# Mutations in a minibinder against ribonuclease VapC

An arginine on a helix of the bacterial ribonuclease VapC marked one end of the target site, which ran across nonpolar strand residues to a loop bearing a lysine. A 73-residue helical minibinder was varied against this surface. All structures and effects on binding described here were computed, not measured.

Target sequence: MICYLDTSALVKLYVREPGSEMVRKLVDEASVVATSKVAYPEARAALARGFRDGLLEEKDYRQVVVALQNDWPRYLVLEVSDSLAWLAGELAEKHRLRGFDAIHLAAALTLKTQVKGRVVAACFDDRLWEALCAVDLEVVPEVKPSLLLSG

Starting binder sequence: MSLEEEAAELLEDADDEILSNFASFALRILETYKEEGVSPDNERARRFRAIFRLAQEKRGNEDEAEEILSELR

Computed backbone of the complex, before any changes:
């Protein structure tokens, strides 16, 4: 099984928060963990924001940045090629997505269509989650993330 | 099914860009395994060697791939 992590799922591997155990379990079951190249700056921005907002102590922040950097070569990182960017532009219009969310959708869809195997996408943003379901990807969580995390 | 057959099935419909991504990814993993002293007989190491070899074979880079793999033993 190949799992694709958008940034909302990827960050849960490094910061303990609701959904982290679900993502760890998925990653433990996967033979390949994939993401988009844009997930790196997105994850770094999210971690820096958590630090500035006082949600992460400095020691913990520095440790998770190092952990992300050490793990990065171990991910299948999809490039943002011209063809993928054009596809993302079409998907952004069709599914009303922000640009980076559309890149994530295009990357996950490209894996689904081009590899022979089970591809499972993980995402905790409602809008991108709905778009992943709409293109018939198998998605984790199996219910809309805001409903899962609101309890 | 052999590891070579599994890799061929996995990447059967992959275009050159995806084949290149898988090749680079598999190579990075194999290099990390060598640095960490992971046995080349390890099941994951053998799987990533098969993926790297198959992806490069489909790209027409068989000879280069075999040279790289021989250096990783």
């Amino acid at each position: 099984m190949i799992c694709y992590l958008d940034t909302s799922a990827l960050v849960k591997l490094y910061v303990r928060e609701p959904g982290s155990e679900m993502v760890r379990k998925l990653v433990d079951e996967a033979s390949v963990v994939a993401t988009s190249k844009v997930a790196y700056p997105e994850a770094r921005a999210a971690l820096a924001r958590g630090f500035r907002d006082g949600l992460l102590e400095e020691k913990d922040y520095r440790q998770v940045v190092v952990a992300l950097q050490n793990d990065w070569p171990r991910y299948l990182v999809l490039e943002v090629s011209d063809s993928l960017a054009w596809l993302a532009g079409e998907l952004a219009e069709k599914h009303r997505l922000r640009g980076f969310d559309a890149i994530h959708l295009a990357a996950a869809l490209t894996l689904k269509t081009q590899v022979k195997g089970r591809v499972v996408a993980a995402c905790f943003d409602d809008r991108l989650w709905e778009a992943l379901c709409a293109v018939d990807l198998e998605v984790v969580p199996e219910v809309k993330p805001s409903l899962l995390l609101s309890g | 099914m052999s590891l070579e057959e599994e890799a061929a099935e996995l990447l059967e419909d992959a275009d050159d860009e995806i084949l290149s991504n898988f090749a680079s990814f598999a190579l990075r993993i194999l290099e990390t395994y060598k640095e960490e002293g992971v046995s080349p007989d390890n099941e994951r190491a053998r799987r990533f060697r098969a993926i790297f070899r198959l992806a490069q074979e489909k790209r027409g880079n068989e000879d280069e791939a075999e040279e790289i793999l021989s250096e990783l033993r």

In the starting model, binder helix 2 lay across target V32, L76 and L78 and reached the arginine, R74. The end of binder helix 1 and the following loop met target Q114 and the lysine, K116. Each variant was made from and compared with the best design so far, called the reference.

## L11W and E17Q

The variant carrying L11W and E17Q was predicted to bind much more weakly. Binder L11 in helix 1 had only grazed target V115, while E17 in helix 2 had hydrogen-bonded to target S81. The bulky tryptophan may have fitted poorly, but no reliable model of the complex emerged to show the cause.

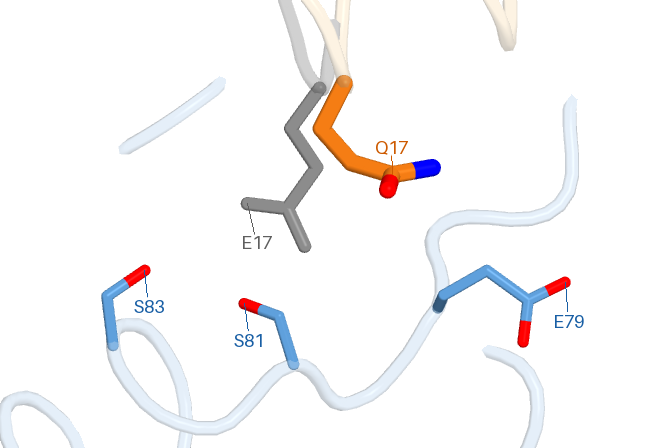
Binder E17Q near target E79, S81 and S83, with the old side chain gray, the new one orange and target residues blue. Here and below, any dashes link polar atoms that lie close in one sampled model; the description keeps to bonds found in a majority of the models.

## N21I and F22Q

Together, N21I and F22Q in helix 2 were predicted to impair binding severely. Binder N21 had rested on target L78, and F22 on target L76 and V115. The variant could not be placed with confidence, plausibly because polar glutamine was a poor substitute for a ring covering two hydrophobic side chains.

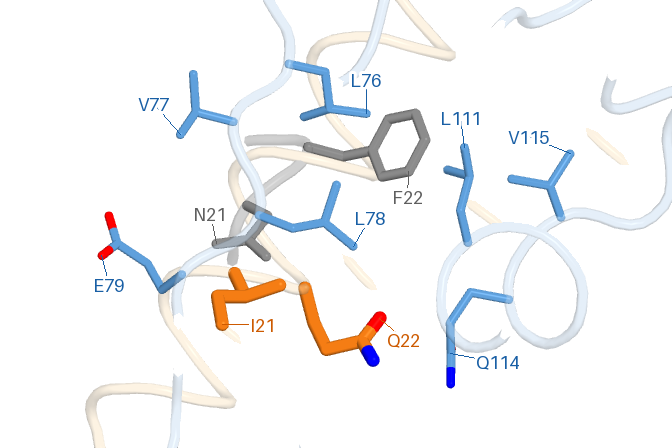
Binder N21I and F22Q beside target L76, L78, E79 and V115.

## A14Y and D15Q

The loop mutations A14Y and D15Q were predicted to weaken binding greatly. Both original residues had hydrogen-bonded to target Q114, A14 through its backbone and D15 through backbone and side chain. Larger residues may have disturbed the loop shape behind those bonds, although the variant's binding position was too uncertain to tell.

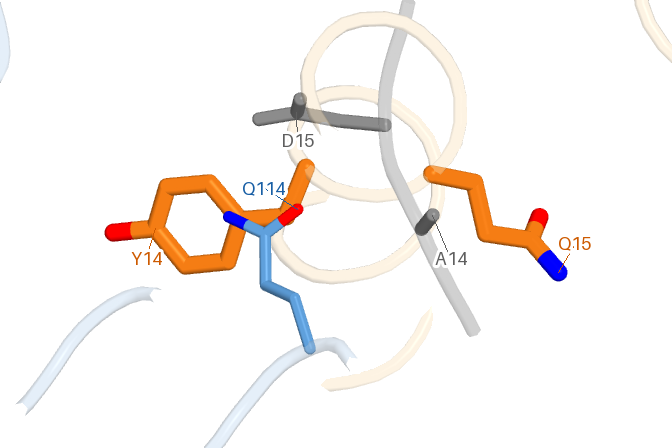
Binder A14Y and D15Q near target Q114, with the variant overlaid on the reference pose.

## F25E and R28Y

With F25E and R28Y in helix 2, the binder was predicted to bind far more weakly. Binder F25 had lain against target V32, R74, Y75 and L76, and R28 had hydrogen-bonded to the backbone of target P73 and Y75. No dependable complex resulted. Burying a charge in the ring's largely nonpolar site would probably be costly, though the effect of R28Y could not be separated.

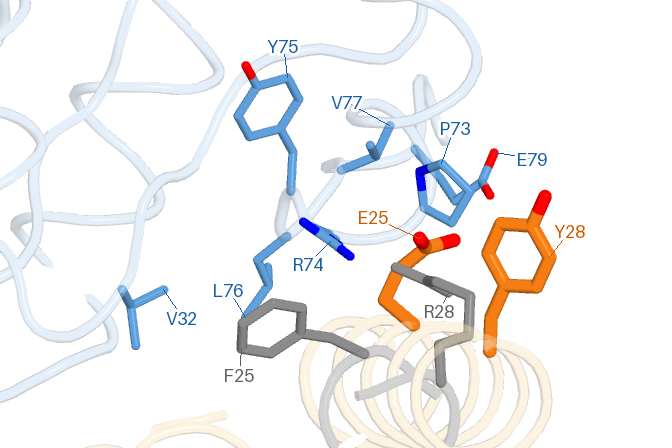
Binder F25E and R28Y with target V32, P73, R74, Y75 and L76.

## F25Y and I29M

F25Y and I29M were predicted to leave binding essentially unchanged. Binder Y25 kept the ring's contacts with target V32, Y75 and L76 but not R74, while M29, a helical turn away, touched target R74 as isoleucine had. Similar chemistry apparently did similar work, and the starting design remained the reference.

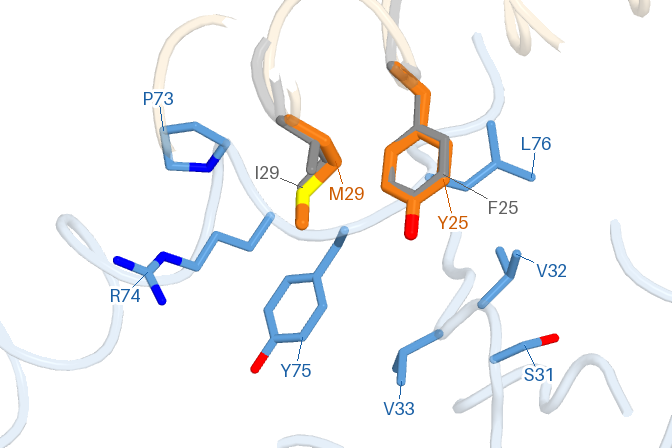
Binder F25Y and I29M among target V32, R74, Y75 and L76.

## T32I

The single mutation T32I in helix 2 was predicted to improve binding. The binder's threonine had scarcely reached target R74, whereas isoleucine settled against both P73 and R74. Its larger, nonpolar side chain probably suited the proline ring and the aliphatic stem of the arginine. This variant became the reference.

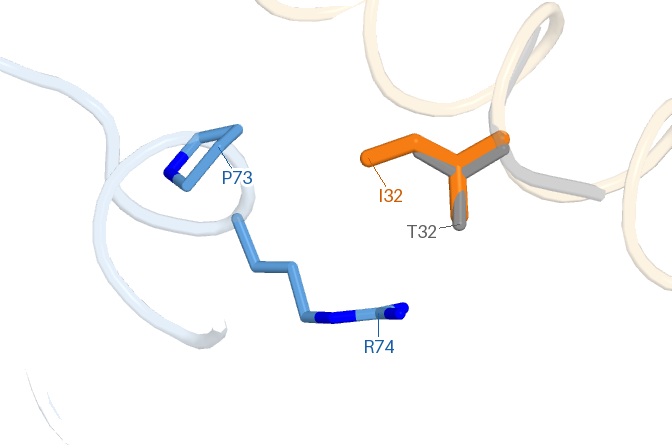
Binder T32I next to target P73 and R74.

## F25V

F25V was predicted to weaken binding sharply. Binder V25 still touched target Y75 and L76 but fell short of target V32, and binder R28 lost its hydrogen bonds to the target backbone. New contacts from binder F22 to target I2, V32 and L111 did not compensate. Position 25 appeared to need the reach of a ring as well as hydrophobicity.

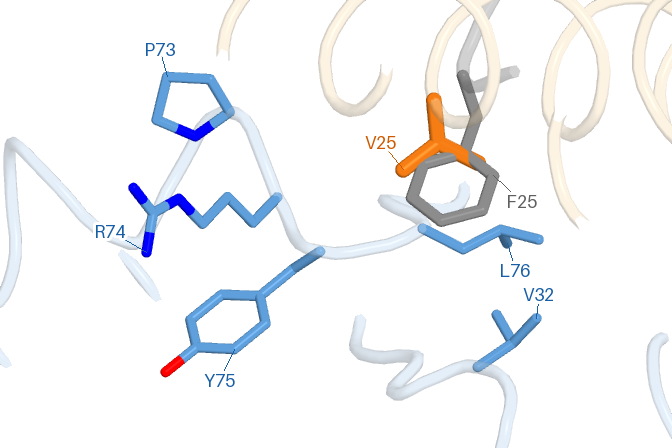
Binder F25V with target V32, Y75 and L76.

## F25Y and E36K

Combining F25Y with E36K was predicted to impair binding greatly. Binder Y25 retained the contacts of phenylalanine. Farther along helix 2, the salt bridge from E36 to target R74 gave way to two neighbouring positive charges. Since tyrosine had been tolerated alongside I29M, the charge reversal was the likelier cause.

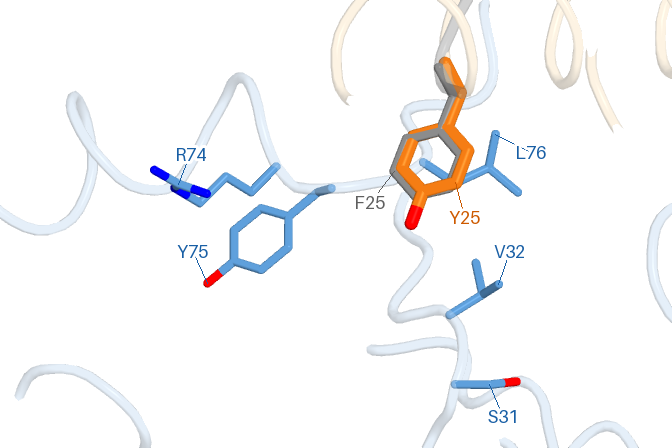
Binder F25Y beside target V32, R74, Y75 and L76.

## E9W and E17N

The variant carrying E9W and E17N was predicted to bind more tightly. In helix 1, binder E9 had only brushed target K116, whereas W9 lay against K116 and G117, a loop surface that may suit a broad, flat ring. Binder N17 touched target S81 without the former hydrogen bond. Elsewhere, binder N21 gained a hydrogen bond to the backbone of target E79, while binder R28 lost its bonds to target P73 and Y75. Neither mutation was tested alone, and both entered the reference.

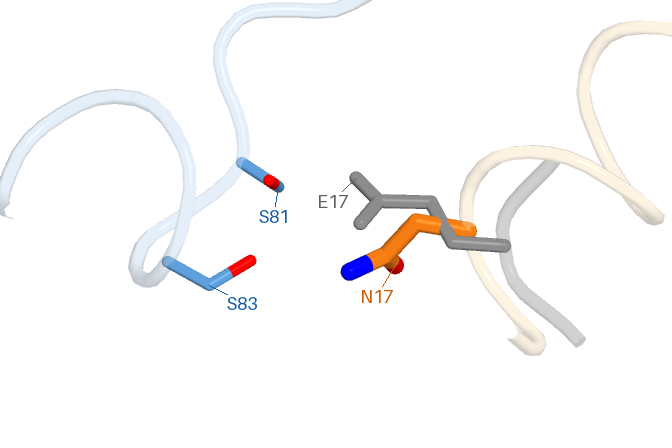
Binder E17N near target S81 and S83.

## F22L and I32M

Together, F22L and I32M were predicted to weaken binding. Binder L22 kept target L76 but lost V115, as did binder L10, while M32 preserved the contacts with target P73 and R74. Binder R28 regained its hydrogen bonds to the target backbone. Poorer coverage of target V115 with the smaller leucine was a plausible explanation.

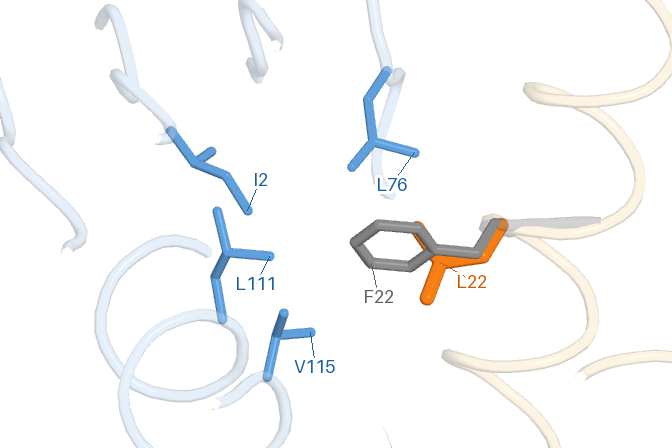
Binder F22L among target I2, L76, L111 and V115.

## L10M and A14R

With L10M and A14R, the binder was predicted to bind much more weakly. Binder L10 in helix 1 had touched target V115 and shared a backbone hydrogen bond with K116, and loop residue A14 had shared one with target Q114. Longer side chains may have upset this close main-chain pairing, but no trustworthy bound arrangement was found.

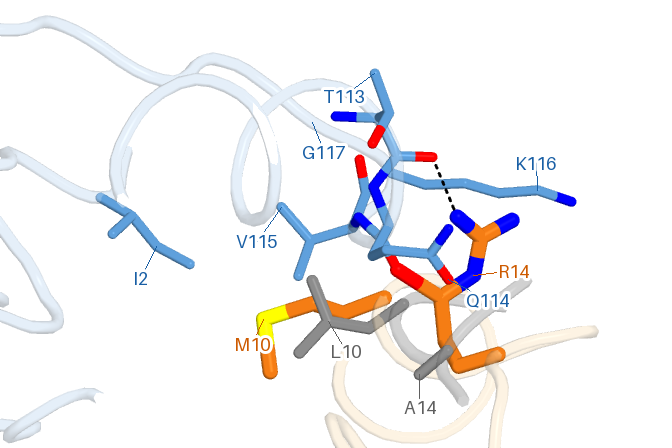
Binder L10M and A14R by target Q114, V115 and K116.

## D13N and R44E

D13N and R44E were predicted to impair binding severely. The binder's loop residue D13 had touched target Q114 and formed a salt bridge with K116, and R44 in helix 3 had hydrogen-bonded to the backbone of target S31. Asparagine lacks the charge for that bridge, and glutamate cannot donate that bond. Either loss may have mattered, as the variant had no well-defined placement.

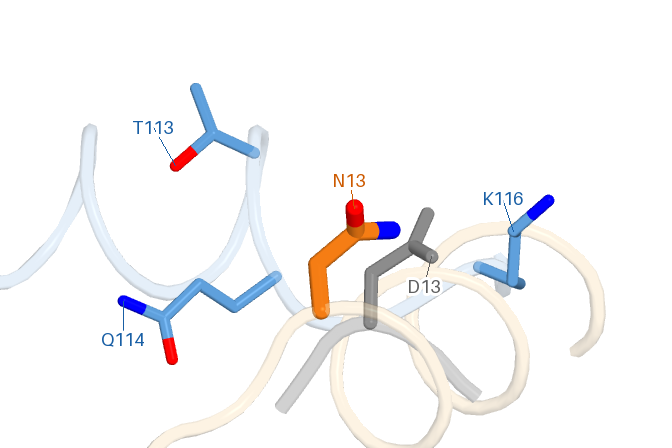
Binder D13N near target T113, Q114 and K116, with the variant overlaid on the reference pose.

## D41E

The conservative mutation D41E was predicted to make little difference to binding. Neither acidic side chain at this binder loop position made a lasting contact with the target, and the mutation was not kept.

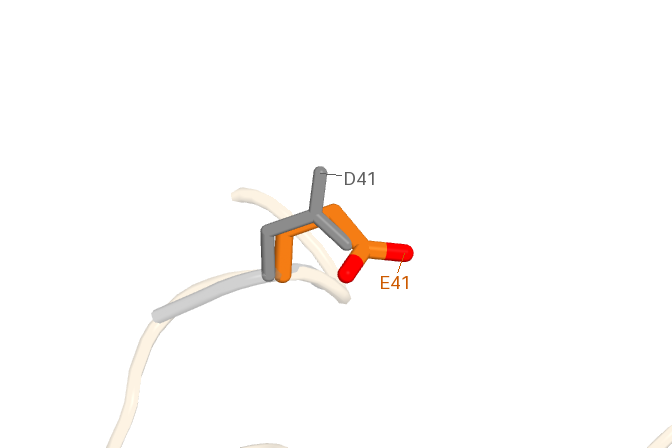
Binder D41E, with no target residue close enough to be drawn.

## W9E and E36K

The pair W9E and E36K was predicted to weaken binding. Restoring binder E9 gave up the tryptophan's packing against target K116 and G117, and binder K36 again put a like charge beside target R74 in place of a salt bridge. Both changes may have contributed.

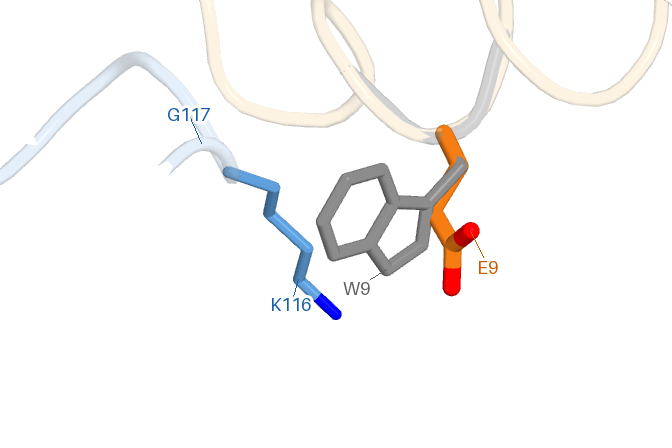
Binder W9E beside target K116 and G117.

## F22N and E36N

The variant carrying F22N and E36N was predicted to bind far more weakly. It lacked both the ring that had covered target L76 and V115 and the charge that had paired with target R74. The complex could not be modelled reliably, leaving the share of each loss unknown.

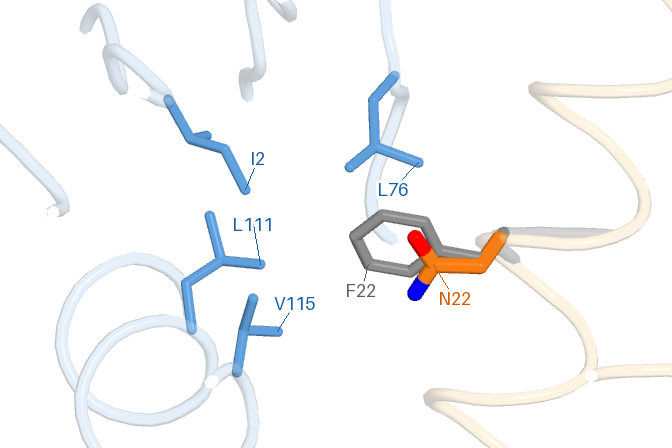
Binder F22N near target I2, L76, L111 and V115, with the variant overlaid on the reference pose.

## F25Y and R28N

Combining F25Y with R28N was predicted to strengthen binding. Binder Y25 added target R74 to the ring's contacts with V32, Y75 and L76. Binder N28 rested on target P73, as R28 had, and binder R44 lost its hydrogen bond to target S31. These modest shifts did not clearly explain the gain or assign it to either mutation. Both were carried forward.

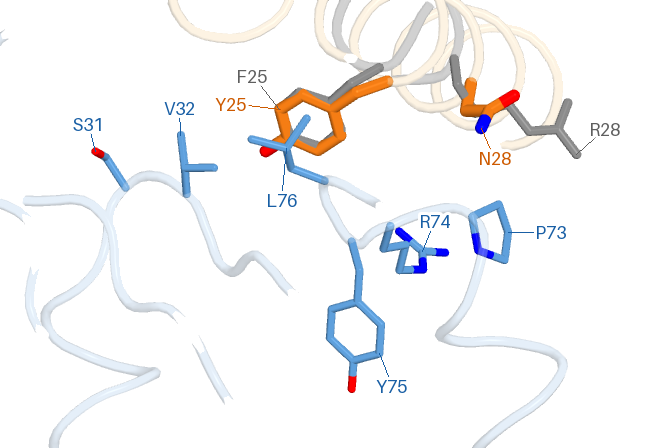
Binder F25Y and R28N with target V32, P73, R74, Y75 and L76.

## E9W, E17N, F25Y, R28N and T32I together

The best design overall carried these five mutations and was predicted to bind far more tightly than the starting binder. In its confidently modelled interface, binder N17 also hydrogen-bonded to target S83.

Final binder sequence: MSLEEEAAWLLEDADDNILSNFASYALNILEIYKEEGVSPDNERARRFRAIFRLAQEKRGNEDEAEEILSELR

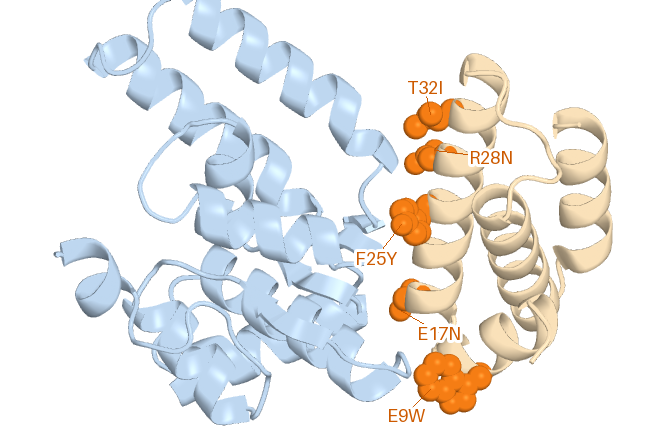
The whole final complex, with the target pale blue, the binder pale orange and side chains that differ from the start as orange spheres.

The predictions favored an aromatic centre on binder helix 2, with phenylalanine at 22 over target L76 and V115, and phenylalanine or tyrosine at 25 against target V32, Y75 and L76. Around target R74, they favored nonpolar binder residues at 29 and 32 and glutamate at 36. Along target Q114 to G117, they favored keeping binder L10, acidic D13, small A14 and D15. Binder W9 with N17, and Y25 with N28, were favored as pairs. Smaller or strongly polar replacements for the central rings, a positive charge facing target R74, and bulkier residues in the binder loop beside target Q114 all appeared in variants predicted to bind more weakly, making them the changes to avoid.